# A nanobody against sigma-70 region 4 from Sphingopyxis

Target, sigma-70 region 4: MRRRDLSKVSDEDAERRMRIALSKMSARQGDILFAIRFDKTPFDELAARHGITVEEVTEDFARALGIWSRCLHARLPWLVWPWL

Starting nanobody, numbered sequentially along the chain: QVQLVESGGGLVQAGGSLRLSCAASRRTGYIYSMAWFRQAPGKEREFVAKIVWVWDTTTYGDSVKGRFTISRDKGKNTVYLQMDSLKPEDTAVYYCAARAISFSGRGFVISDYWGQGTQVTVSS

Backbone model:
């Protein structure tokens, strides 16, 4: 019972951390992350969409994943800022 | 669960304007984007406009660019479509759509929601 209740709080915490992560991304980084992660959009299509190179798409994706990971795994949820 | 309610449709003469509204009621998760689509009789559903919530970035279908404007209310889960310089070709049922993100303990999930639609009729 207690672990299920803490799991519910954890789910709401994960959603809050996701919102914070998105706010730290540029619109281009966020579009690239979501298109690759959830829509499996090819990198060359994203390069054309944004008028950039495939290497720049790859770099944007890596940076967006880094922001995502740091925000979701930070120990202090209310301090999800760059020093973590 | 998200429910979407469109309003503001109606009959208007060519060259006129309408403003559609879509309110998202009751939600779990986070609305990532909201969009408008339309479907005229005998035609496939067509993308009209989209707004991505976090950055207020907007995208328009080619047939409406420069005439339609998508916007949102800062304090509500409500999106608007301002339709100017309306043409008979804009006659359609207009649908609101929302893309929401939630976490289920197994990972983040994308869910798409659709409204019931509102009729827009543009007469000559």
């Amino acid at each position: 019972m207690r672990r299920r209740d803490l799991s519910k709080v954890s789910d709401e915490d994960a959603e809050r951390r996701m919102r914070i992560a998105l706010s730290k991304m540029s619109a281009r980084q966020g579009d690239i992350l979501f298109a690759i992660r959830f829509d499996k959009t090819p990198f060359d299509e994203l390069a054309a969409r944004h008028g950039i190179t495939v290497e720049e798409v790859t770099e944007d994706f890596a940076r967006a994943l880094g922001i995502w990971s740091r925000c979701l795994h930070a120990r202090l949820p209310w301090l999800v800022w760059p020093w973590l | 669960q998200v429910q979407l309610v469109e309003s503001g449709g109606g009959l208007v003469q060519a060259g006129g304007s309408l403003r559609l509204s879509c309110a998202a009621s009751r939600r779990t998760g986070y609305i990532y984007s909201m969009a408008w689509f339309r479907q005229a009789p005998g035609k496939e559903r067509e993308f009209v406009a989209k707004i991505v919530w976090v950055w207020d970035t907007t995208t328009y279908g080619d047939s409406v660019k420069g005439r339609f404007t998508i916007s949102r209310d800062k304090g509500k889960n409500t999106v608007y479509l301002q339709m100017d310089s309306l043409k008979p070709e804009d006659t359609a049922v207009y649908y609101c759509a929302a893309r929401a993100i939630s976490f289920s303990g197994r990972g983040f999930v994308i869910s798409d929601y659709w409204g019931q639609g509102t009729q827009v009729t543009v007469s000559s």

All structures and outcomes here are computed predictions, unchecked by experiment.

## Round 1

Y32→H/R99→P/F108→E was predicted to strongly disfavor binding relative to the starting design, the first template. In the template, Y32 of CDR1 lay against target F34. In CDR3, R99 formed a salt bridge with target D39, and F108 sat among target A14, M18, W68 and L72. The variant could not be placed reliably. Losing the charge pair and putting a carboxylate in a hydrophobic patch were both plausible causes.

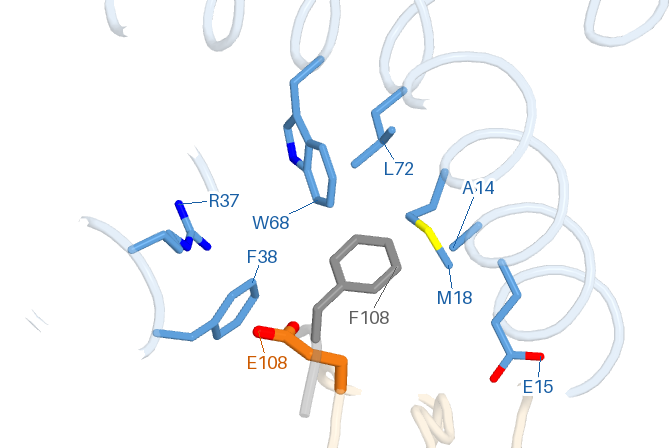
F108→E near target M18, W68 and L72, with the variant laid onto the earlier pose, the old side chain gray, the new one orange and target residues blue. These views use one predicted model apiece and draw its polar contacts as dashes; the text goes by what most predictions agree on, which may be fewer bonds.

## Round 2

For the R99→L variant, the predicted strength of binding shrank sharply. Leucine could not replace the salt bridge to target D39, and no dependable pose emerged. As the only mutation, it showed that R99 mattered to the prediction, probably through that charge pair.

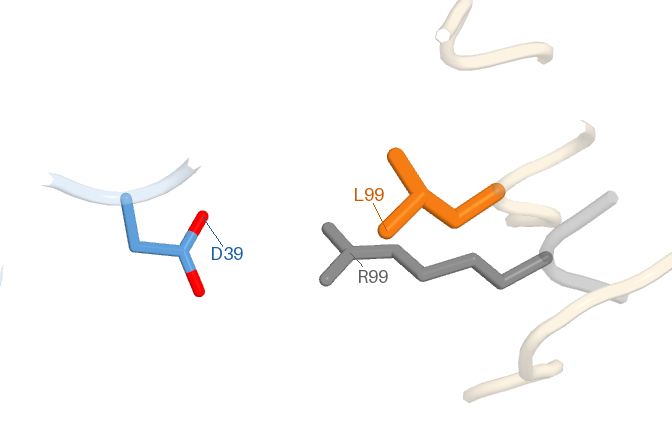
R99→L beside target D39.

## Round 3

The CDR2 and CDR3 mutations W55→Y/S102→T/G105→S greatly weakened modelled binding. W55 had covered target L22, S26, A27 and G30 and hydrogen-bonded to the backbone of target M25, while S102 and G105 only grazed target E15 and D11, respectively. The variant's position was uncertain. The tryptophan seemed the likeliest loss, since tyrosine has a smaller ring and holds its hydrogen-bond donor elsewhere.

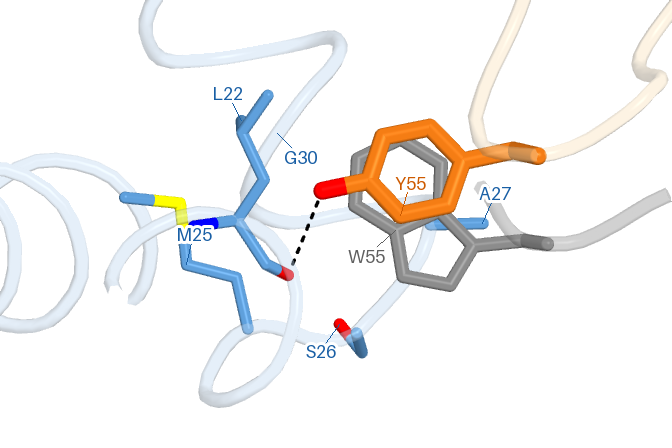
W55→Y with target L22, M25, S26, A27 and G30.

## Round 4

The modelled complex suggested that Y32→F/I101→L loosened binding. Both template residues touched target F34, and I101 in CDR3 also reached target M18. Removing a hydroxyl and moving a side-chain branch are conservative changes, yet no clear binding mode remained. The fit around target F34 may depend on more than hydrophobicity.

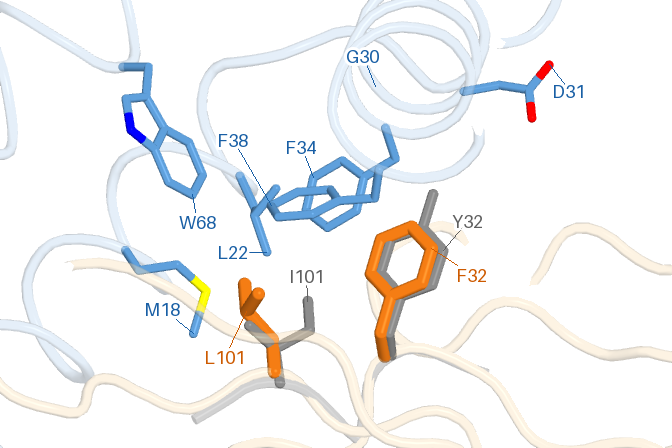
Y32→F/I101→L near target M18 and F34.

## Round 5

With W55→Q/F103→G/S104→Y, predicted binding was much looser than the template's. Besides the tryptophan, this removed the CDR3 ring of F103, which rested on target D11 and A14 while its backbone hydrogen-bonded to target E15. S104 had only brushed target D11. The model could not settle the variant on the target, plausibly because two aromatic contacts disappeared together.

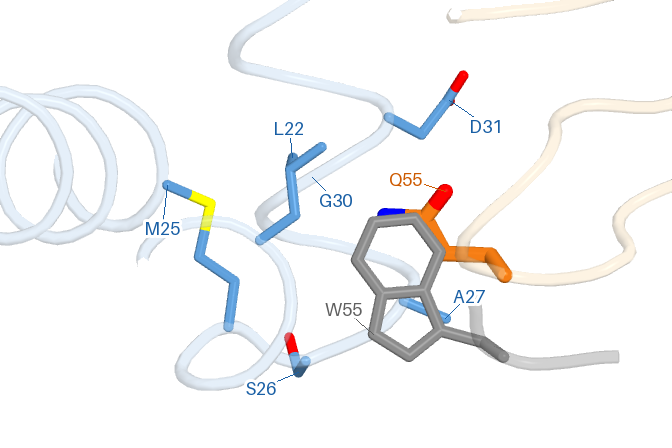
W55→Q near target L22, M25, A27 and G30.

## Round 6

W55→T/S104→N heavily disfavored binding in the prediction, and its pose was unresolved. Threonine was probably too short to span the target surface from L22 to G30 as W55 had. S104 made little contact, which pointed toward position 55 without proving it responsible.

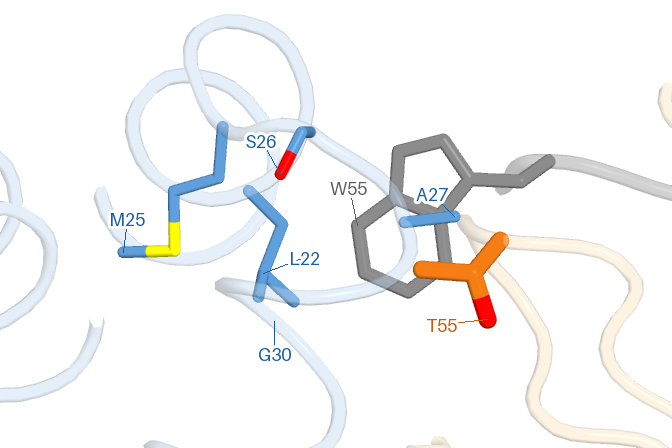
W55→T with target L22, M25, S26, A27 and G30.

## Round 7

For W55→R/F108→L, the computed strength of binding fell. Arginine brought charge and flexibility where a flat ring had met target L22, and leucine offered less surface to target M18, W68 and L72. With no reliable pose, the cost could not be assigned to either.

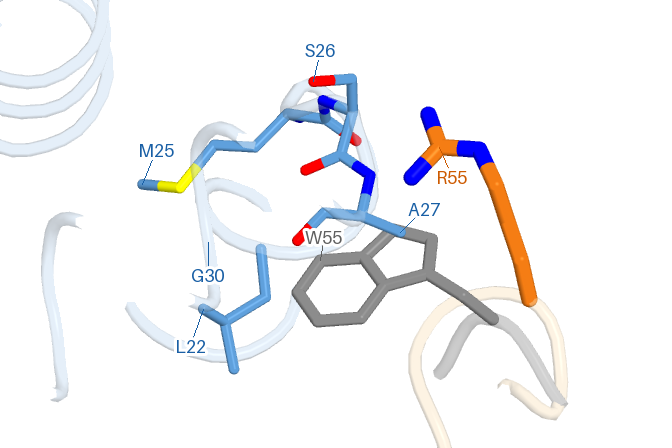
W55→R near target L22, M25 and A27, with the variant laid onto the earlier pose.

## Round 8

The CDR3 pair F103→M/F108→L weakened predicted binding. The two rings had flanked target A14, with F103 also meeting target D11 and F108 reaching target M18, W68 and L72. Both replacements were hydrophobic, but the variant's placement was doubtful, suggesting that ring size or shape mattered at one or both sites.

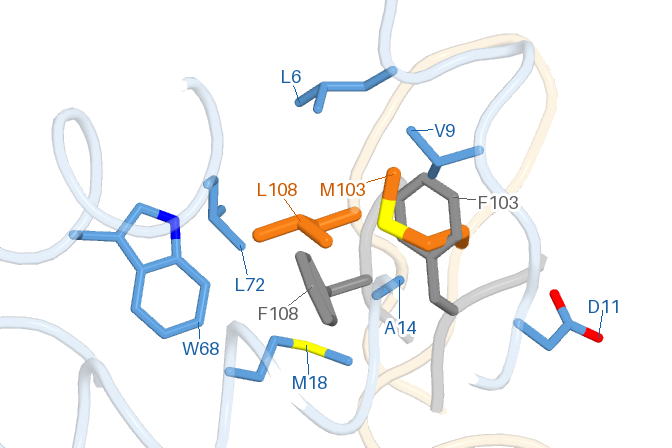
F103→M/F108→L near target D11, A14, M18, W68 and L72.

## Round 9

The model suggested that W53→L/I110→L tightened binding, and this variant became the template. Position 53 in CDR2 had no consistent target contact before or after. In CDR3, L110 met target F34 and F38 just as isoleucine had. Leucine may have fitted those rings better, but the contacts did not explain the gain.

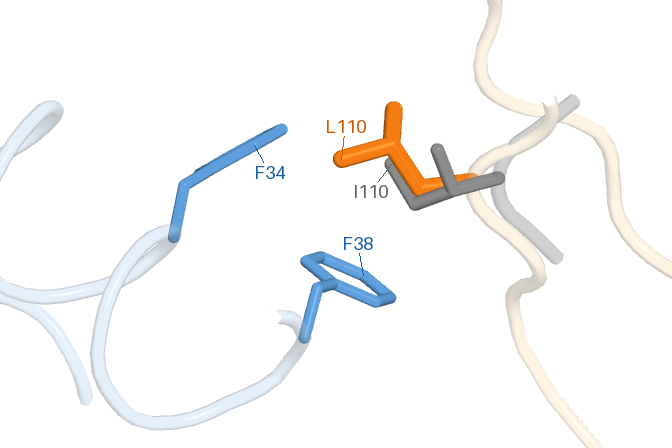
I110→L against target F34 and F38.

## Round 10

W55→V/I101→F left the binder far looser than the new template in the prediction. Valine lacked both the broad face and the side-chain donor that W55 had offered target L22 and M25. Phenylalanine may also have crowded the space by target M18 and F34, though no trustworthy pose was available to show it.

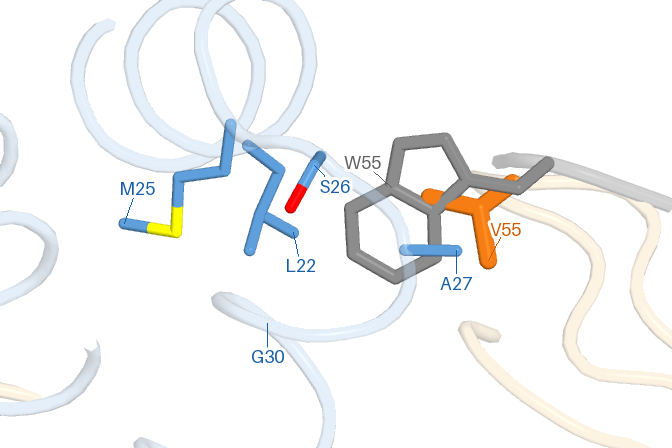
W55→V near target L22, M25 and A27, with the variant laid onto the earlier pose.

## Round 11

F103→I/S104→T was predicted to disfavor binding. I103 kept target A14 but lost target D11 and the backbone hydrogen bond to target E15, while the slight contact at 104 shifted from target D11 to L6. Binder F108 also lost target A14, although binder Y30 gained target E15. The smaller side chain at 103 may have anchored the loop less well.

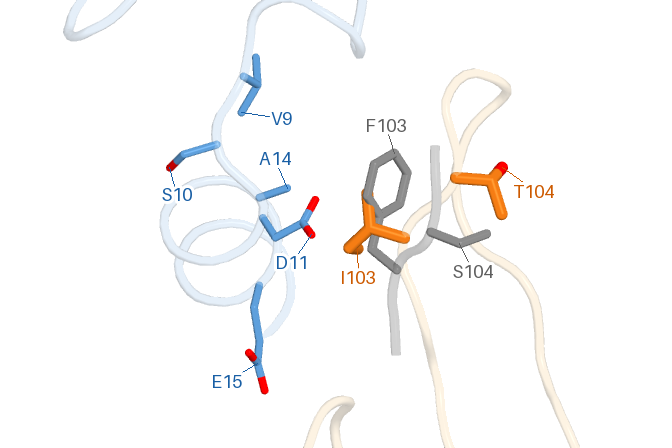
F103→I/S104→T near target D11, A14 and E15.

## Round 12

For Y30→F/S104→D, the predicted strength of binding held about level, and the template was retained. The pose changed, however. Y30 in CDR1 had lain on target R19 and L22, whereas F30 met target F34, A35 and F38. The marginal contact at 104 moved from target D11 to A27. The tie therefore said little about how either mutation suited the original site.

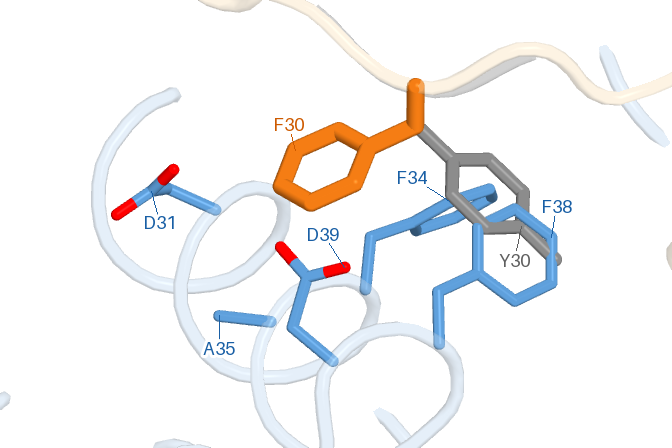
Y30→F near target F34, A35 and F38, with the old binder laid onto the new pose.

## Round 13

The CDR3 mutations S102→N/F108→I left modelled binding roughly unchanged and were not adopted. Again the nanobody sat differently. I108 met target L22 and A27 instead of the A14, M18, F38, W68 and L72 patch, and N102 lost a faint contact with target E15. This was no evidence that isoleucine could fill the phenylalanine's place.

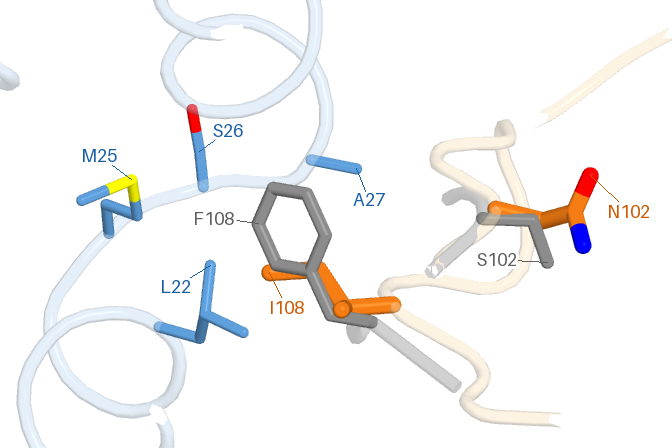
S102→N/F108→I near target L22 and A27, with the old binder laid onto the new pose.

## Round 14

The modelled complex indicated that V54→A tightened binding, so it joined the template. V54 in CDR2 had touched target L22, while alanine made no persistent contact in this model. The gain belonged to this mutation alone, but a lost contact did not explain it. A smaller residue may have let the loop carrying W55 settle more comfortably.

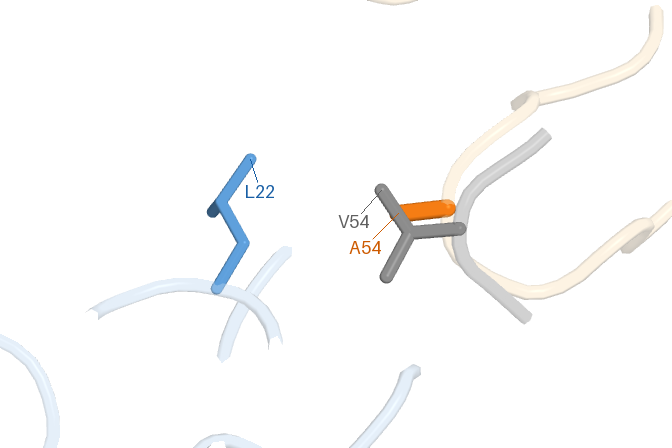
V54→A beside target L22.

## Round 15

With F103→W/S111→N, the binder was predicted to be tighter than the template, and both were carried forward. F103 had contacted target D11 and A14. W103 reached target L6, V9, A14 and L72 and hydrogen-bonded to the backbone of target V9, while position 111 in CDR3 stayed out of regular contact.

Binder R26 gained a salt bridge to target E15 but approached the like charge of target R19, and binder L110 lost target F34. The larger ring and its donor probably helped, though their effect was not isolated.

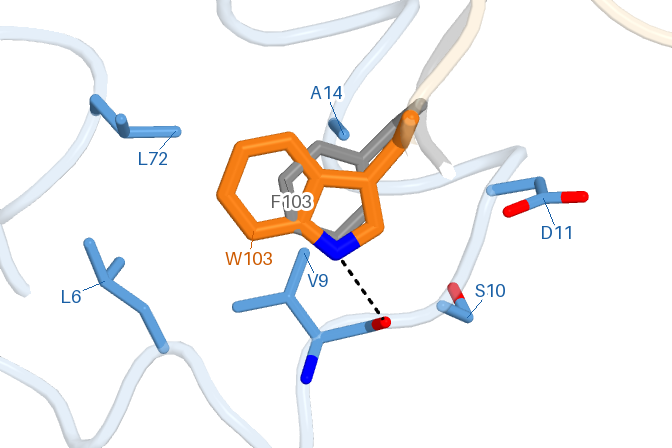
F103→W among target L6, V9, A14 and L72.

## Round 16

Y30→R/W55→F/G105→Q strongly disfavored predicted binding and gave no convincing pose. Y30 had rested on target E15, M18, R19 and L22, so arginine risked repulsion from target R19. F55 stayed aromatic but had no side-chain donor for the backbone of target M25. G105 had merely skimmed target L6 and S7.

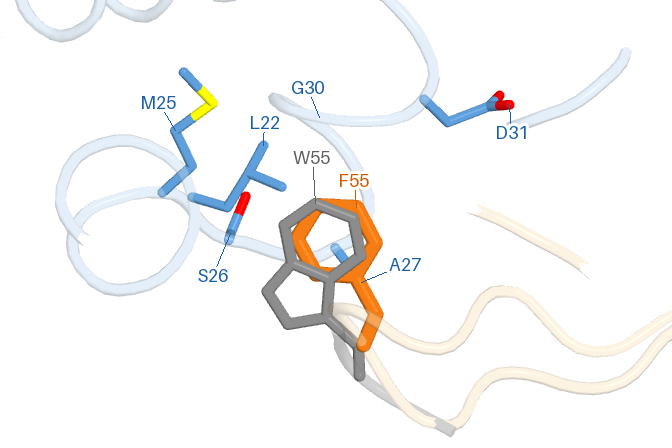
W55→F near target L22, M25 and A27, with the variant laid onto the earlier pose.

## Round 17

For Y32→L/V109→Q/L110→R, the computed strength of binding dropped steeply. Y32 had met target F34, while L110 lay against target F38 and V109 touched it lightly. The variant could not be positioned with confidence. Removing a ring and presenting polar and charged groups probably suited these two target phenylalanines poorly.

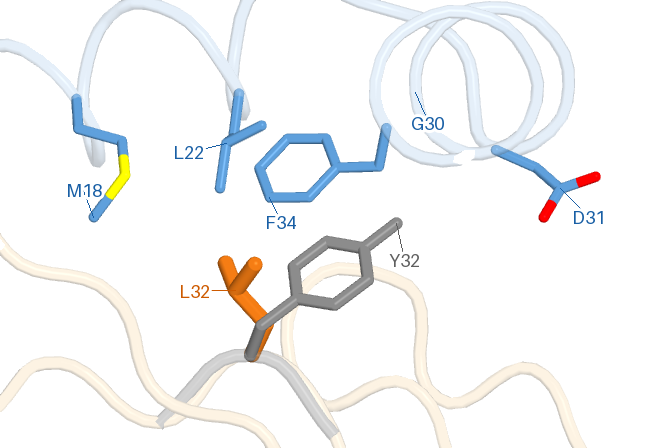
Y32→L near target F34, with the variant laid onto the earlier pose.

## Round 18

The CDR3 mutations I101→V/G105→D/F108→Y strengthened predicted binding and were kept. V101 retained target M18 and F34, Y108 retained target M18, W68 and L72 but not A14, and D105 gave up the slight contacts with target L6 and S7.

Binder W103 exchanged its contact and hydrogen bond with target V9 for a hydrogen bond to target D11 and contact with target E15. Binder L110 regained target F34. The benefit may have come from this reseating of the loop, and no single mutation could be credited.

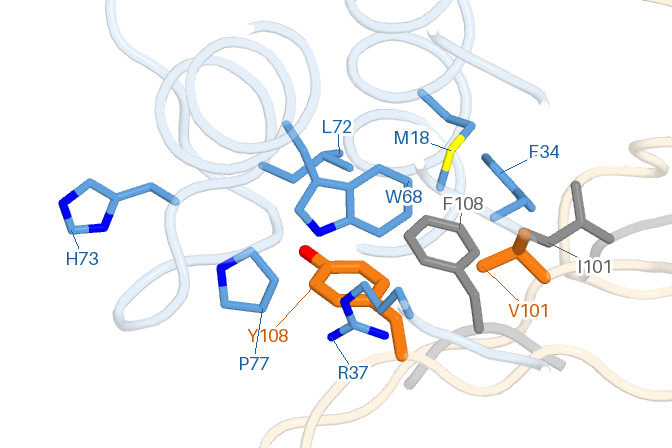
I101→V/F108→Y near target M18, F34, W68 and L72.

## What the predictions favor

The best design carried W53→L/V54→A/I101→V/F103→W/G105→D/F108→Y/I110→L/S111→N. It was predicted to bind far better than the start, with a confidently modelled interface.

Its sequence: QVQLVESGGGLVQAGGSLRLSCAASRRTGYIYSMAWFRQAPGKEREFVAKIVLAWDTTTYGDSVKGRFTISRDKGKNTVYLQMDSLKPEDTAVYYCAARAVSWSDRGYVLNDYWGQGTQVTVSS

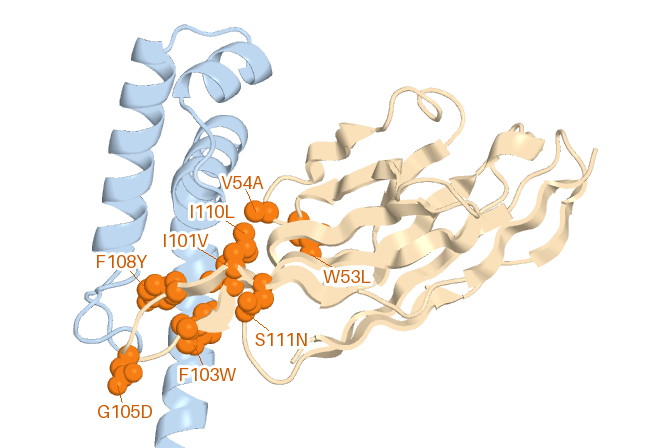
The whole final complex, with the target pale blue, the binder pale orange and side chains that differ from the start as orange spheres.

The predictions favored aromatic side chains across this largely helical target surface. Binder W55 covered target L22, M25, S26, A27 and G30 and hydrogen-bonded to the M25 backbone. Every variant replacing it fared worse, although each carried other mutations. Binder W103 spanned target D11, A14, E15 and M18, and Y108 met target M18, W68 and L72. Binder Y30 lay on target M18, R19 and L22, and Y32 on target F34.

Modest aliphatic residues suited the spaces between: binder V101 by target M18 and F34, L110 by target F34 and F38, and A54, which touched target L22 in the final model. Charge was favored opposite acidic residues, above all binder R99 against target D39. Binder R26 paired with target E15 and T28 touched target D11, but neither was varied.

The predictions argued most directly against losing R99. Less directly, they argued against replacing W55 or Y32, shrinking the rings at 103 and 108, enlarging 101, or placing charge at binder positions 30, 108 and 110, which faced mostly hydrophobic target surface.